Side-chain recognition between a nanobody and a PqqD family protein

The target is a PqqD family protein from an unclassified Candidatus Omnitrophota bacterium, with the sequence: MVTSGFWNRVYRKNSNFIAREIAGEIIIVPIKREAQELSAIYNLSNEVAVRIWKLINGKRTLSEIKEKILQEFDVKEQQLKKDLREFIADLEKVGAVKKK

The starting nanobody, numbered sequentially along its chain, was: QVQLVESGGGSVQAGGSLRLSCAASGSTFRLNAMGWFRQAPGKEREGVAALRTRLDFAYYANSVKGRFTVSLDNAKNTVYLQMNSLKPEDTALYYCAADEQPSVLLYFNEENLYWGQGTQVTVSA

Co-folded model of the target and the binder:
Amino acid sequence: MVTSGFWNRVYRKNSNFIAREIAGEIIIVPIKREAQELSAIYNLSNEVAVRIWKLINGKRTLSEIKEKILQEFDVKEQQLKKDLREFIADLEKVGAVKKK
Amino acid sequence: QVQLVESGGGSVQAGGSLRLSCAASGSTFRLNAMGWFRQAPGKEREGVAALRTRLDFAYYANSVKGRFTVSLDNAKNTVYLQMNSLKPEDTALYYCAADEQPSVLLYFNEENLYWGQGTQVTVSA
């Protein structure tokens, strides 16, 4: 069981981004012009990454997301913990999610 | 030490397609991201596309949106760049890059990257 502050965090998707699912992948694009120097598109093509994205709802803690991924996929918990930390950090850095 | 070897460059007519490959060898278990940069004559080198090696979180420059796709074969430590609907302005020397640090390459930061030698892509009108 994880008891750190990170694993109790709740993230929500940023409404300044639009996400579309196409052929099992998620394409995330900013809709606001204030990020003009970041003219970039984000694509989630890994099935675990896609599932993590779908589980981010402004109510689930990161620990709850981790638990659901462990139930649904054959992945090692220690590797998932590392991957989730990096993935959430990436999404937060680009502004696609925000800590609630 | 990590070595990156690009292949797949060449000449193509506008509207055509090319697929670049970059095979990583050596101590690759620490690689965190792989991606592509390009440099056209007389221009600064720019990021094109990159992805995180474990979760395939991909990042694309807006100029290649919808035309280029980056992908990874983890079993072969090989990153690919599928380039469709090529335009003359895509003409450049394309470099493969790889990173051991979290998220540096995903923002096209060039610090402490491993680099390939580059492969030329030429798109004729």

Every structure and effect on binding described here is a computed estimate, presumably reasonable but never measured.

The first step applied Asn32→Leu + Arg54→Ser + Tyr107→Phe to the starting nanobody. Asn32 in CDR1 had grazed the target's Glu86. Arg54 in CDR2 had formed salt bridges with target Asp83 and Glu86 and a backbone hydrogen bond to Asn46, while Tyr107 in CDR3 had rested against target Lys93 and Val94. Predicted affinity increased, and the variant became the reference, the design on which further mutations were built and judged.

Leu32 remained peripheral, Ser54 hydrogen-bonded to target Glu86, and Phe107 moved to target Leu38. The binder's Val104 and Phe108 now met target Lys93, and its Leu105 met Val94. In CDR2, Arg52 lost its salt bridge to target Glu86, Asp56 its packing against Asn46, and Tyr59 its contact with Ala40. The rearranged CDR3 may have outweighed these losses, but no single mutation could be credited.

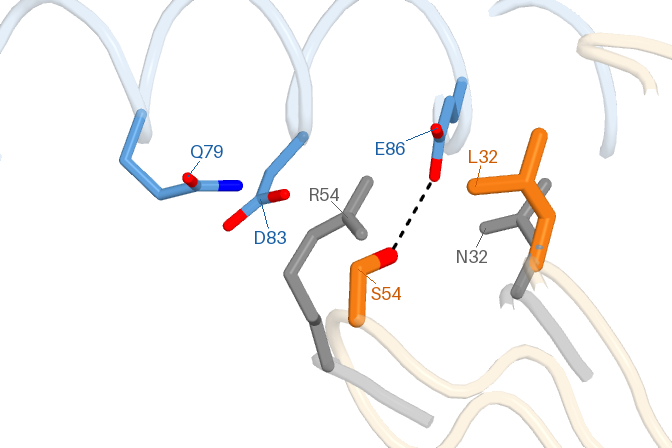
Arg54→Ser and Asn32→Leu near target Gln79, Asp83 and Glu86, with old side chains in gray, new ones in orange and target residues in blue. In every panel, a dashed line is a polar contact in that particular model; the text follows the consensus of the predictions, so the two can differ.

Next came Asp56→Glu + Leu113→Gly. Asp56 in CDR2 had only brushed the target's Asn43, Ser45 and Asn46, and Leu113 in CDR3 had no lasting contact. The pair scored above the reference and replaced it. Glu56 kept the negative charge and a light touch on target Asn43 and Ser45, Gly113 stayed off the interface, and the binder's Phe108 left target Leu38 and Lys93. These contacts did not explain the gain.

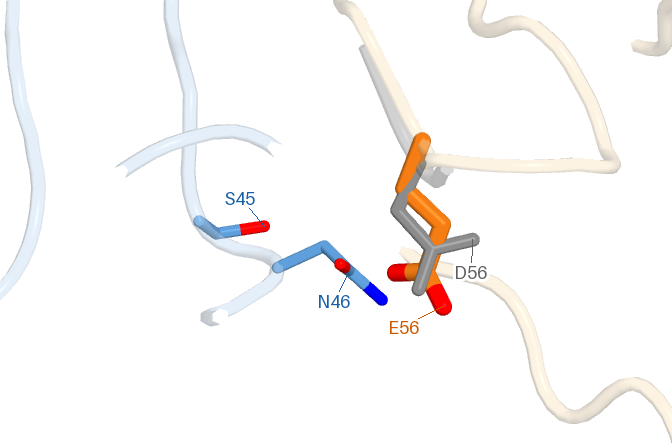
Asp56→Glu beside target Ser45 and Asn46.

Phe57→Leu changed a CDR2 residue whose ring lay between a target strand, at Tyr42 and Leu44, and a target helix, at Phe87, Asp90 and Leu91. Predicted affinity decreased sharply. Leu57 reached the same residues except Tyr42. Leucine is hydrophobic but smaller and not flat, so it probably could not span this largely nonpolar pocket as the ring had.

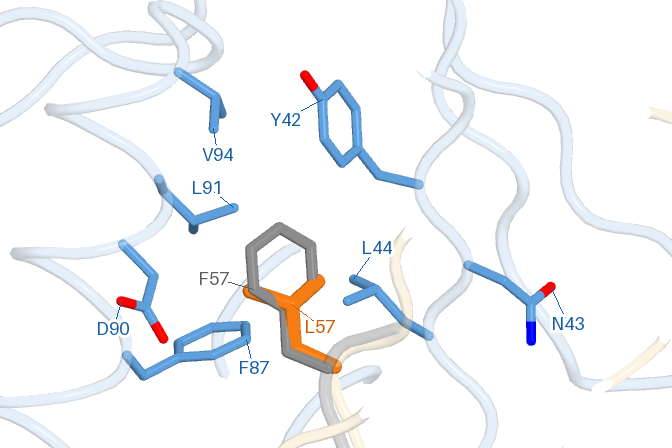
Phe57→Leu among target Tyr42, Asn43, Leu44, Phe87, Asp90, Leu91 and Val94.

Arg52→Ser + Phe57→Leu combined that substitution with one at Arg52, a CDR2 residue that lay against the target's Asp90 and formed a salt bridge with it. The variant scored far below the reference, and no reliable binding geometry emerged. Serine has neither the reach nor the charge to pair with Asp90, but Leu57 had been harmful alone, so the cost of losing the arginine was uncertain.

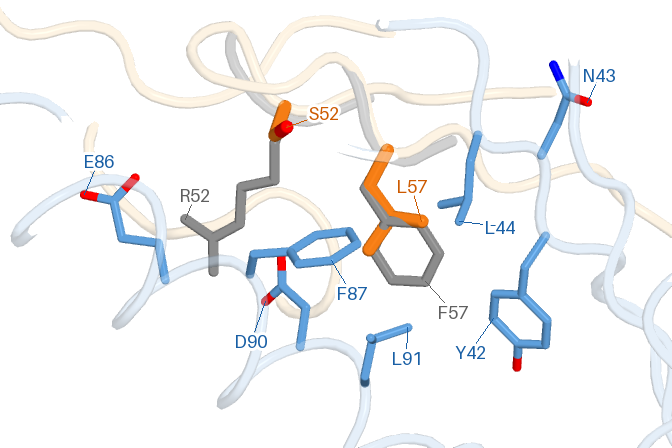
Phe57→Leu and Arg52→Ser with target Tyr42, Asn43, Leu44, Glu86, Phe87, Asp90 and Leu91.

With Phe57→Trp + Tyr59→Phe, both CDR2 positions stayed aromatic. Phe57 had filled the pocket between strand and helix, and Tyr59 had leaned on the target's Tyr42. The combination was predicted to impair binding severely, and the nanobody could not be placed with confidence. The larger indole may not have fitted the pocket, although the missing hydroxyl at position 59 could also have contributed.

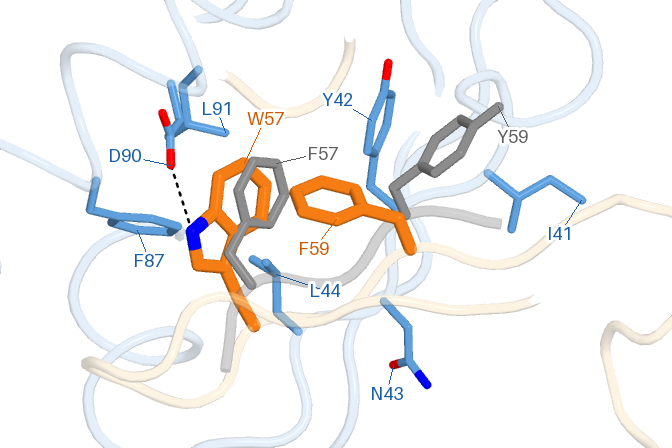
Phe57→Trp and Tyr59→Phe with target Ile41, Tyr42, Asn43, Leu44, Phe87, Asp90 and Leu91.

The following step was Ala58→Tyr + Val104→Trp + Leu106→Met. Ala58 in CDR2 had shared a backbone hydrogen bond with Asn43 of the target strand. In CDR3, Val104 had touched target Lys93, and Leu106 had no regular partner. Predicted affinity fell steeply, leaving the arrangement of the complex uncertain. Large rings in place of small side chains could have crowded the interface at either 58 or 104.

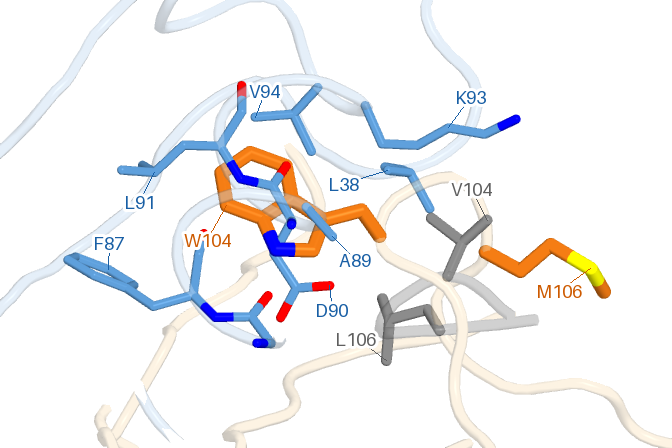
Val104→Trp and Leu106→Met, overlaid on the reference pose, with target Leu38, Glu86, Phe87, Ala89, Asp90, Leu91, Lys93 and Val94.

Ser103→Thr added a methyl group to a CDR3 residue that had made no consistent contact with the target. Predicted affinity was essentially unchanged, and the reference kept its serine. Thr103 only skimmed target Lys93, so the position was probably too peripheral for so small a change to matter.

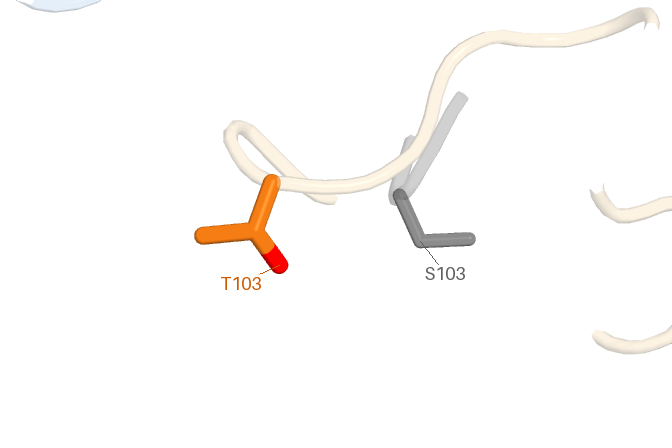
Ser103→Thr, with no target residue near enough to be drawn.

Leu55→Glu altered a CDR2 side chain that had nestled against Val48, Asp83 and Phe87 on the target's helices. This mutation was predicted to impair binding greatly, and it gave no dependable model of the complex. A carboxylate here would be costly to strip of water against Val48 and Phe87 and would be repelled by Asp83, which probably accounted for the loss.

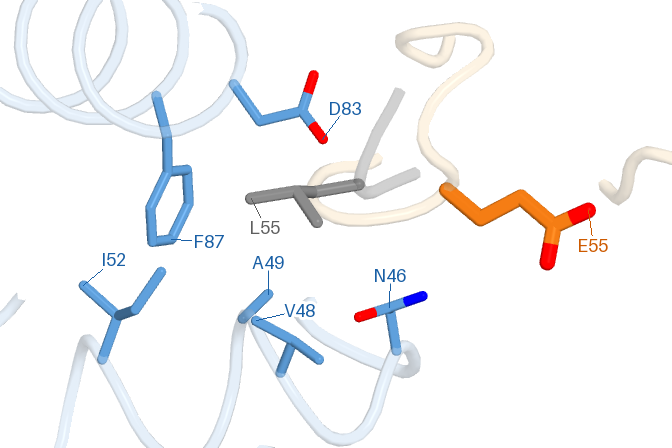
Leu55→Glu, overlaid on the reference pose, with target Asn46, Val48, Ala49, Ile52, Asp83 and Phe87.

In Leu55→Ile + Leu105→Asp, the leucine against target Val48, Asp83 and Phe87 became its isomer, and a CDR3 leucine at the fringe of target Asp90 became acidic. The result scored well below the reference, with no trustworthy placement. Isoleucine branches nearer the backbone and may have fitted the patch poorly, while Asp105 may have repelled Asp90. Either could have been responsible.

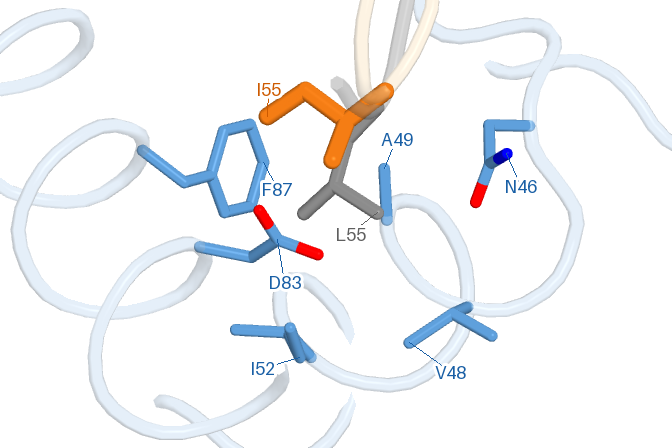
Leu55→Ile with target Asn46, Val48, Ala49, Ile52, Asp83 and Phe87.

Leu55→Ile + Phe57→Tyr made conservative changes to the CDR2 residues that flanked the target's Phe87, one extending toward Val48 and the other toward Tyr42 and Leu44. A large decrease in predicted affinity followed, and the binding mode was unresolved. Altered branching, an added hydroxyl or both may have disturbed a close fit around Phe87.

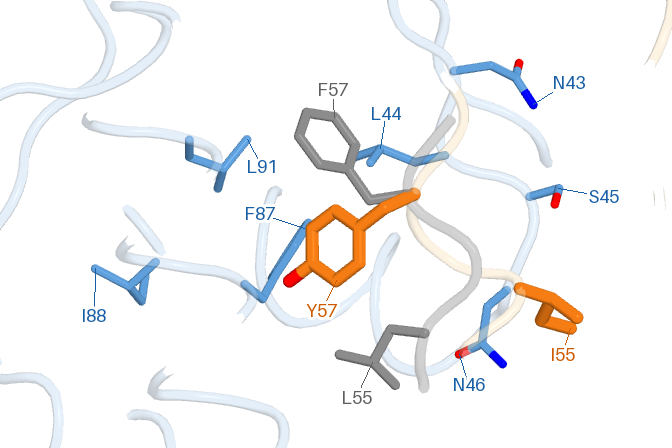
Phe57→Tyr and Leu55→Ile, overlaid on the reference pose, with target Asn43, Leu44, Ser45, Asn46, Phe87, Ile88 and Leu91.

Ala58→Ser + Leu106→Lys put polar side chains on the residue backbone-bonded to target Asn43 and on a CDR3 residue without a steady partner. Predicted affinity dropped markedly. Ser58 preserved the backbone bond, Lys106 found no lasting contact, and the binder's Leu105 gained one with target Lys93. Nothing in these contacts accounted for so large a decline.

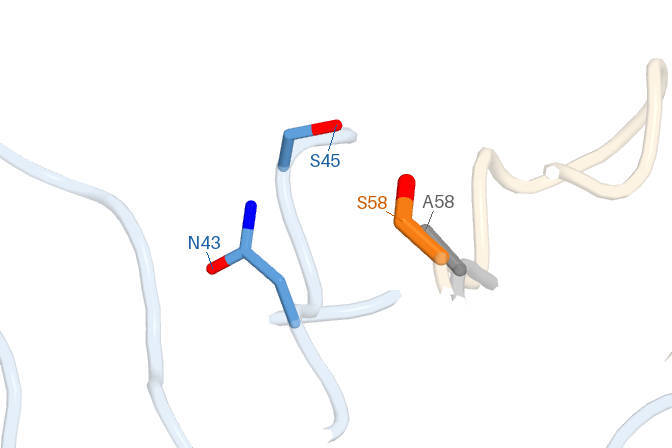
Ala58→Ser beside target Asn43 and Ser45.

Phe57→Pro exchanged the ring that lay among target Tyr42, Leu44, Phe87, Asp90 and Leu91 for one closed onto the backbone. It scored far below the reference and yielded no credible complex. Proline would leave most of the pocket empty, and it may also have distorted the main chain just ahead of the bond between binder Ala58 and target Asn43.

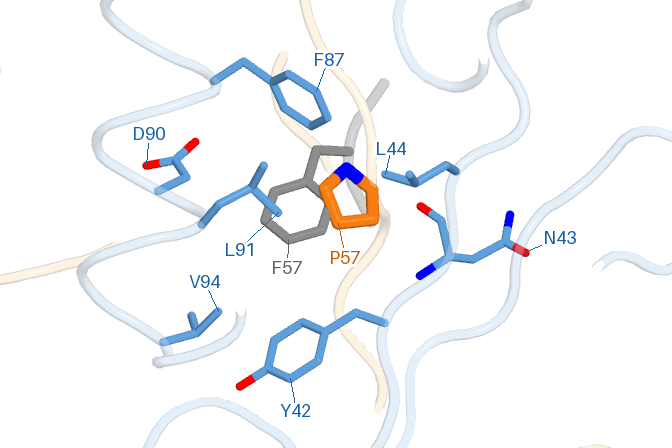
Phe57→Pro, overlaid on the reference pose, with target Tyr42, Asn43, Leu44, Phe87, Asp90, Leu91 and Val94.

Phe57→Tyr + Phe107→His changed the pocket residue together with a CDR3 ring that had no persistent target contact in the current reference. The pair was predicted to impair binding substantially. Tyr57 still lay against target Leu44, Phe87 and Asp90, and it hydrogen-bonded to Asp90 and the Phe87 backbone, but it lost Tyr42 and Leu91. The binder's Ser54 switched its hydrogen bond from target Glu86 to Asp83, Glu56 gained a backbone bond to target Ser45, and His107 remained unengaged. The new polar bonds seemed a poor exchange for nonpolar packing, though a contribution from His107 could not be excluded.

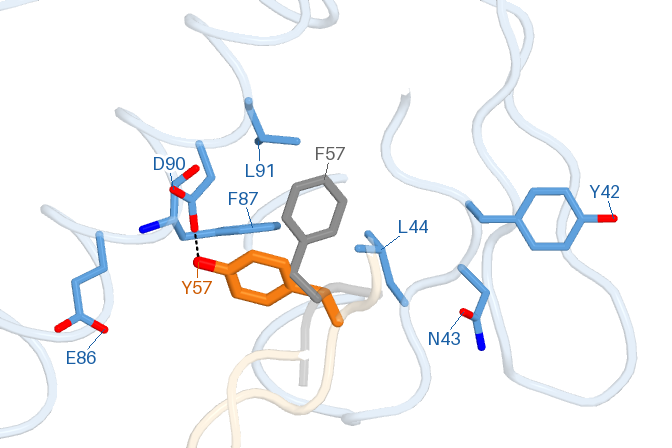
Phe57→Tyr with target Tyr42, Asn43, Leu44, Glu86, Phe87, Asp90 and Leu91.

Ala58→Glu + Phe107→Val placed a charge at the backbone link to target Asn43 and shrank the same unpartnered CDR3 ring. Predicted affinity decreased greatly, and the nanobody's position was poorly defined. A long acidic side chain may have been hard to accommodate beside the target strand, but its effect was not separated from that of Val107.

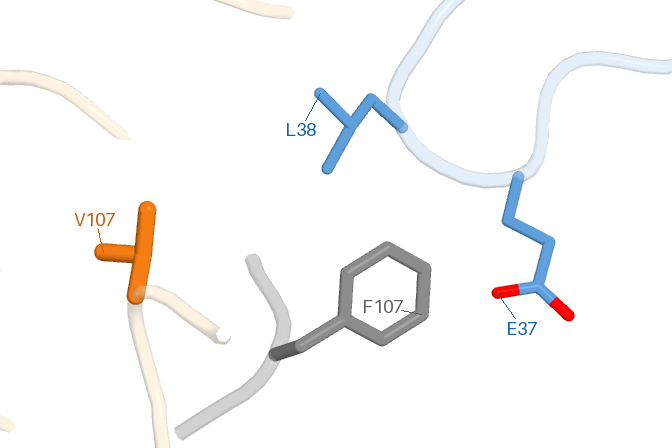
Phe107→Val, overlaid on the reference pose, near target Glu37 and Leu38.

Ala58→Ser was then made alone, adding only a hydroxyl to the residue paired with the backbone of target Asn43. The variant scored far below the reference. Ser58 retained that bond and even added another to the Asn43 backbone, so the contacts did not explain the result. The hydroxyl may have cost more to remove from water than its bond repaid. This mutation could by itself have accounted for the earlier decline with Lys106.

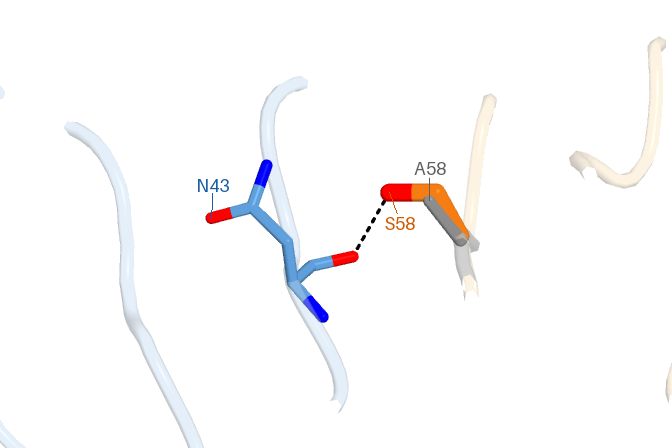
Ala58→Ser next to target Asn43.

Ala58→Phe + Tyr59→Gln changed neighbours along the target strand, where Ala58 had bonded to Asn43 and Tyr59 had rested on Tyr42. Together they were predicted to impair binding heavily. Phe58 kept the backbone bond and lay against target Asn43 and Ser45, while Gln59 touched target Ala40 and Tyr42 and hydrogen-bonded to the latter. The added contacts gave no clear reason for the loss. Bulk at 58 or the absence of a ring at 59 were both plausible causes.

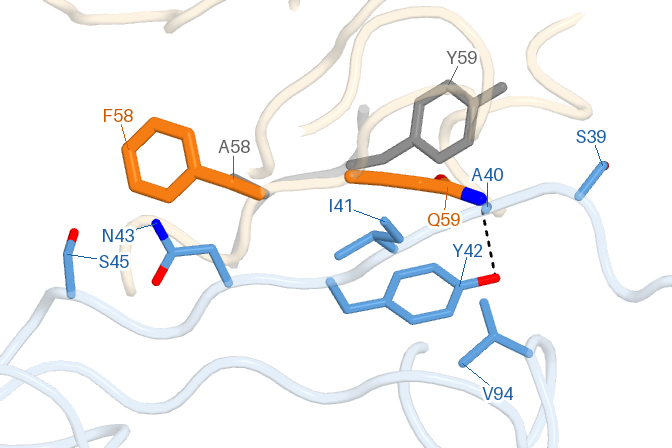
Tyr59→Gln and Ala58→Phe with target Ser39, Ala40, Ile41, Tyr42, Asn43, Ser45 and Val94.

Ser54→Asp + Glu56→Pro + Ala58→Leu altered alternate positions in CDR2. Ser54 had hydrogen-bonded to target Glu86, Glu56 had lightly touched Asn43 and Ser45, and Ala58 had paired with the Asn43 backbone. Predicted affinity fell a long way, and no convincing complex was obtained. Asp54 would face an acidic helix, Pro56 would constrain the loop, and Leu58 would add bulk by the strand, so any of them might have been the cause.

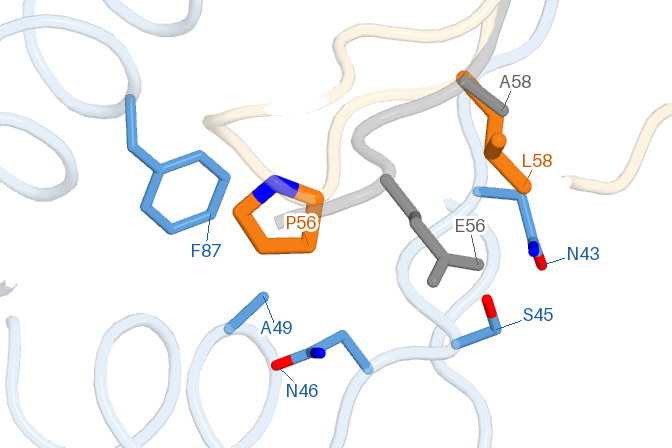
Glu56→Pro and Ala58→Leu, overlaid on the reference pose, with target Asn43, Ser45, Asn46, Ala49 and Phe87.

Arg52→Tyr + Tyr59→Leu replaced the binder's salt-bridge partner for target Asp90 and its ring against target Tyr42. This design scored much lower than the reference, and its orientation on the target was uncertain. Tyrosine cannot supply the positive charge, nor leucine the flat aromatic face, and either loss may have mattered.

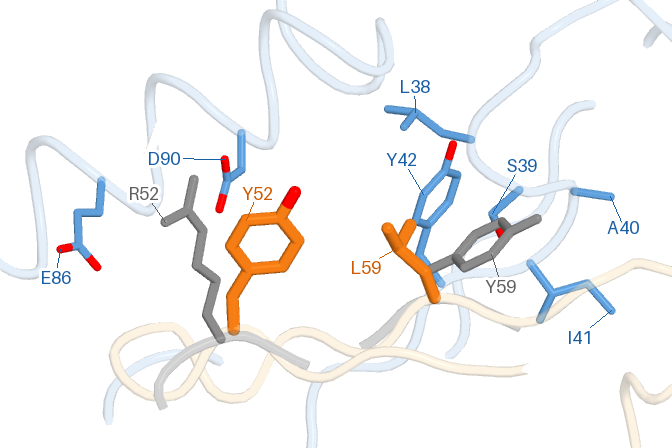
Tyr59→Leu and Arg52→Tyr, overlaid on the reference pose, with target Leu38, Ser39, Ala40, Ile41, Tyr42, Glu86 and Asp90.

Ser54→Arg restored the starting residue at a position where serine had hydrogen-bonded to target Glu86. Predicted affinity increased, and the variant became the reference. Arg54 lay along target Gln79 and Asp83 and formed a salt bridge with Asp83. A long cationic side chain probably suited this acidic helix better than a short neutral one. In hindsight, the gain in the first step more likely came from Leu32, Phe107 or both than from Ser54.

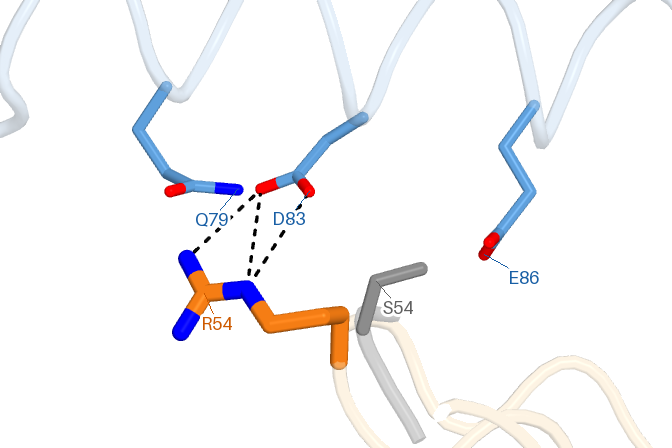
Ser54→Arg with target Gln79, Asp83 and Glu86.

This design was the best overall. It carried Asn32→Leu + Asp56→Glu + Tyr107→Phe + Leu113→Gly, scored far above the starting nanobody and had a confidently predicted interface. Its sequence was: QVQLVESGGGSVQAGGSLRLSCAASGSTFRLLAMGWFRQAPGKEREGVAALRTRLEFAYYANSVKGRFTVSLDNAKNTVYLQMNSLKPEDTALYYCAADEQPSVLLFFNEENGYWGQGTQVTVSA

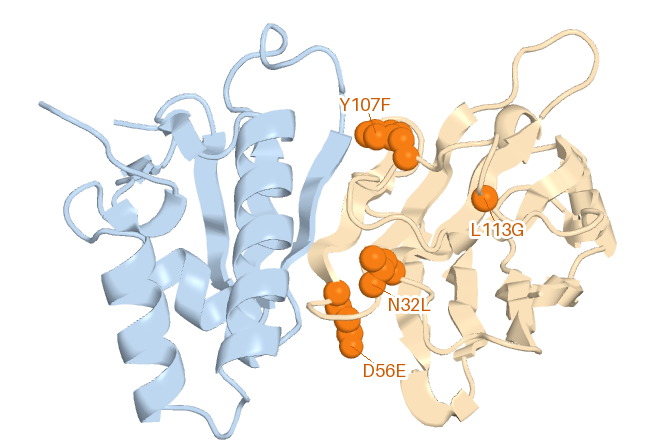
The whole final complex, with the target in pale blue, the nanobody in pale orange and the side chains that differ from the start as orange spheres.

The predictions favored a binder whose CDR2 ran along the target's strand while fitting closely against its helices. At the centre they favored phenylalanine at binder position 57, among target Tyr42, Leu44, Phe87, Asp90 and Leu91, and leucine at 55, against target Val48, Asp83 and Phe87. On the acidic helix they favored positive charge, with binder Arg54 bridging to Asp83 and Arg52 to Glu86 and Asp90, although only Arg54 was tested in isolation.

Along the strand, the backbones of binder Ala58 and framework residues Tyr60 and Asn62 bonded to those of target Asn43, Ile41 and Ser39. Alanine was preferred at 58, where even serine was predicted to be costly. Binder Tyr59 covered target Ala40 and Tyr42, and Lys65 lay against target Ile41. CDR3 supplied a nonpolar rim, with Leu106 on target Tyr42 and Phe107 on target Leu38, but its contacts shifted between designs.

The predictions argued against a smaller side chain at 57, an acid at 55 and anything larger than alanine at 58. Tyrosine or tryptophan at 57, isoleucine at 55 and replacements at 52 or 59 also fared poorly, though only alongside other mutations. Additional hydrogen bonds were no guide to predicted affinity, which seemed to depend more on preserving the close fit of CDR2 and matching the charge of the helix.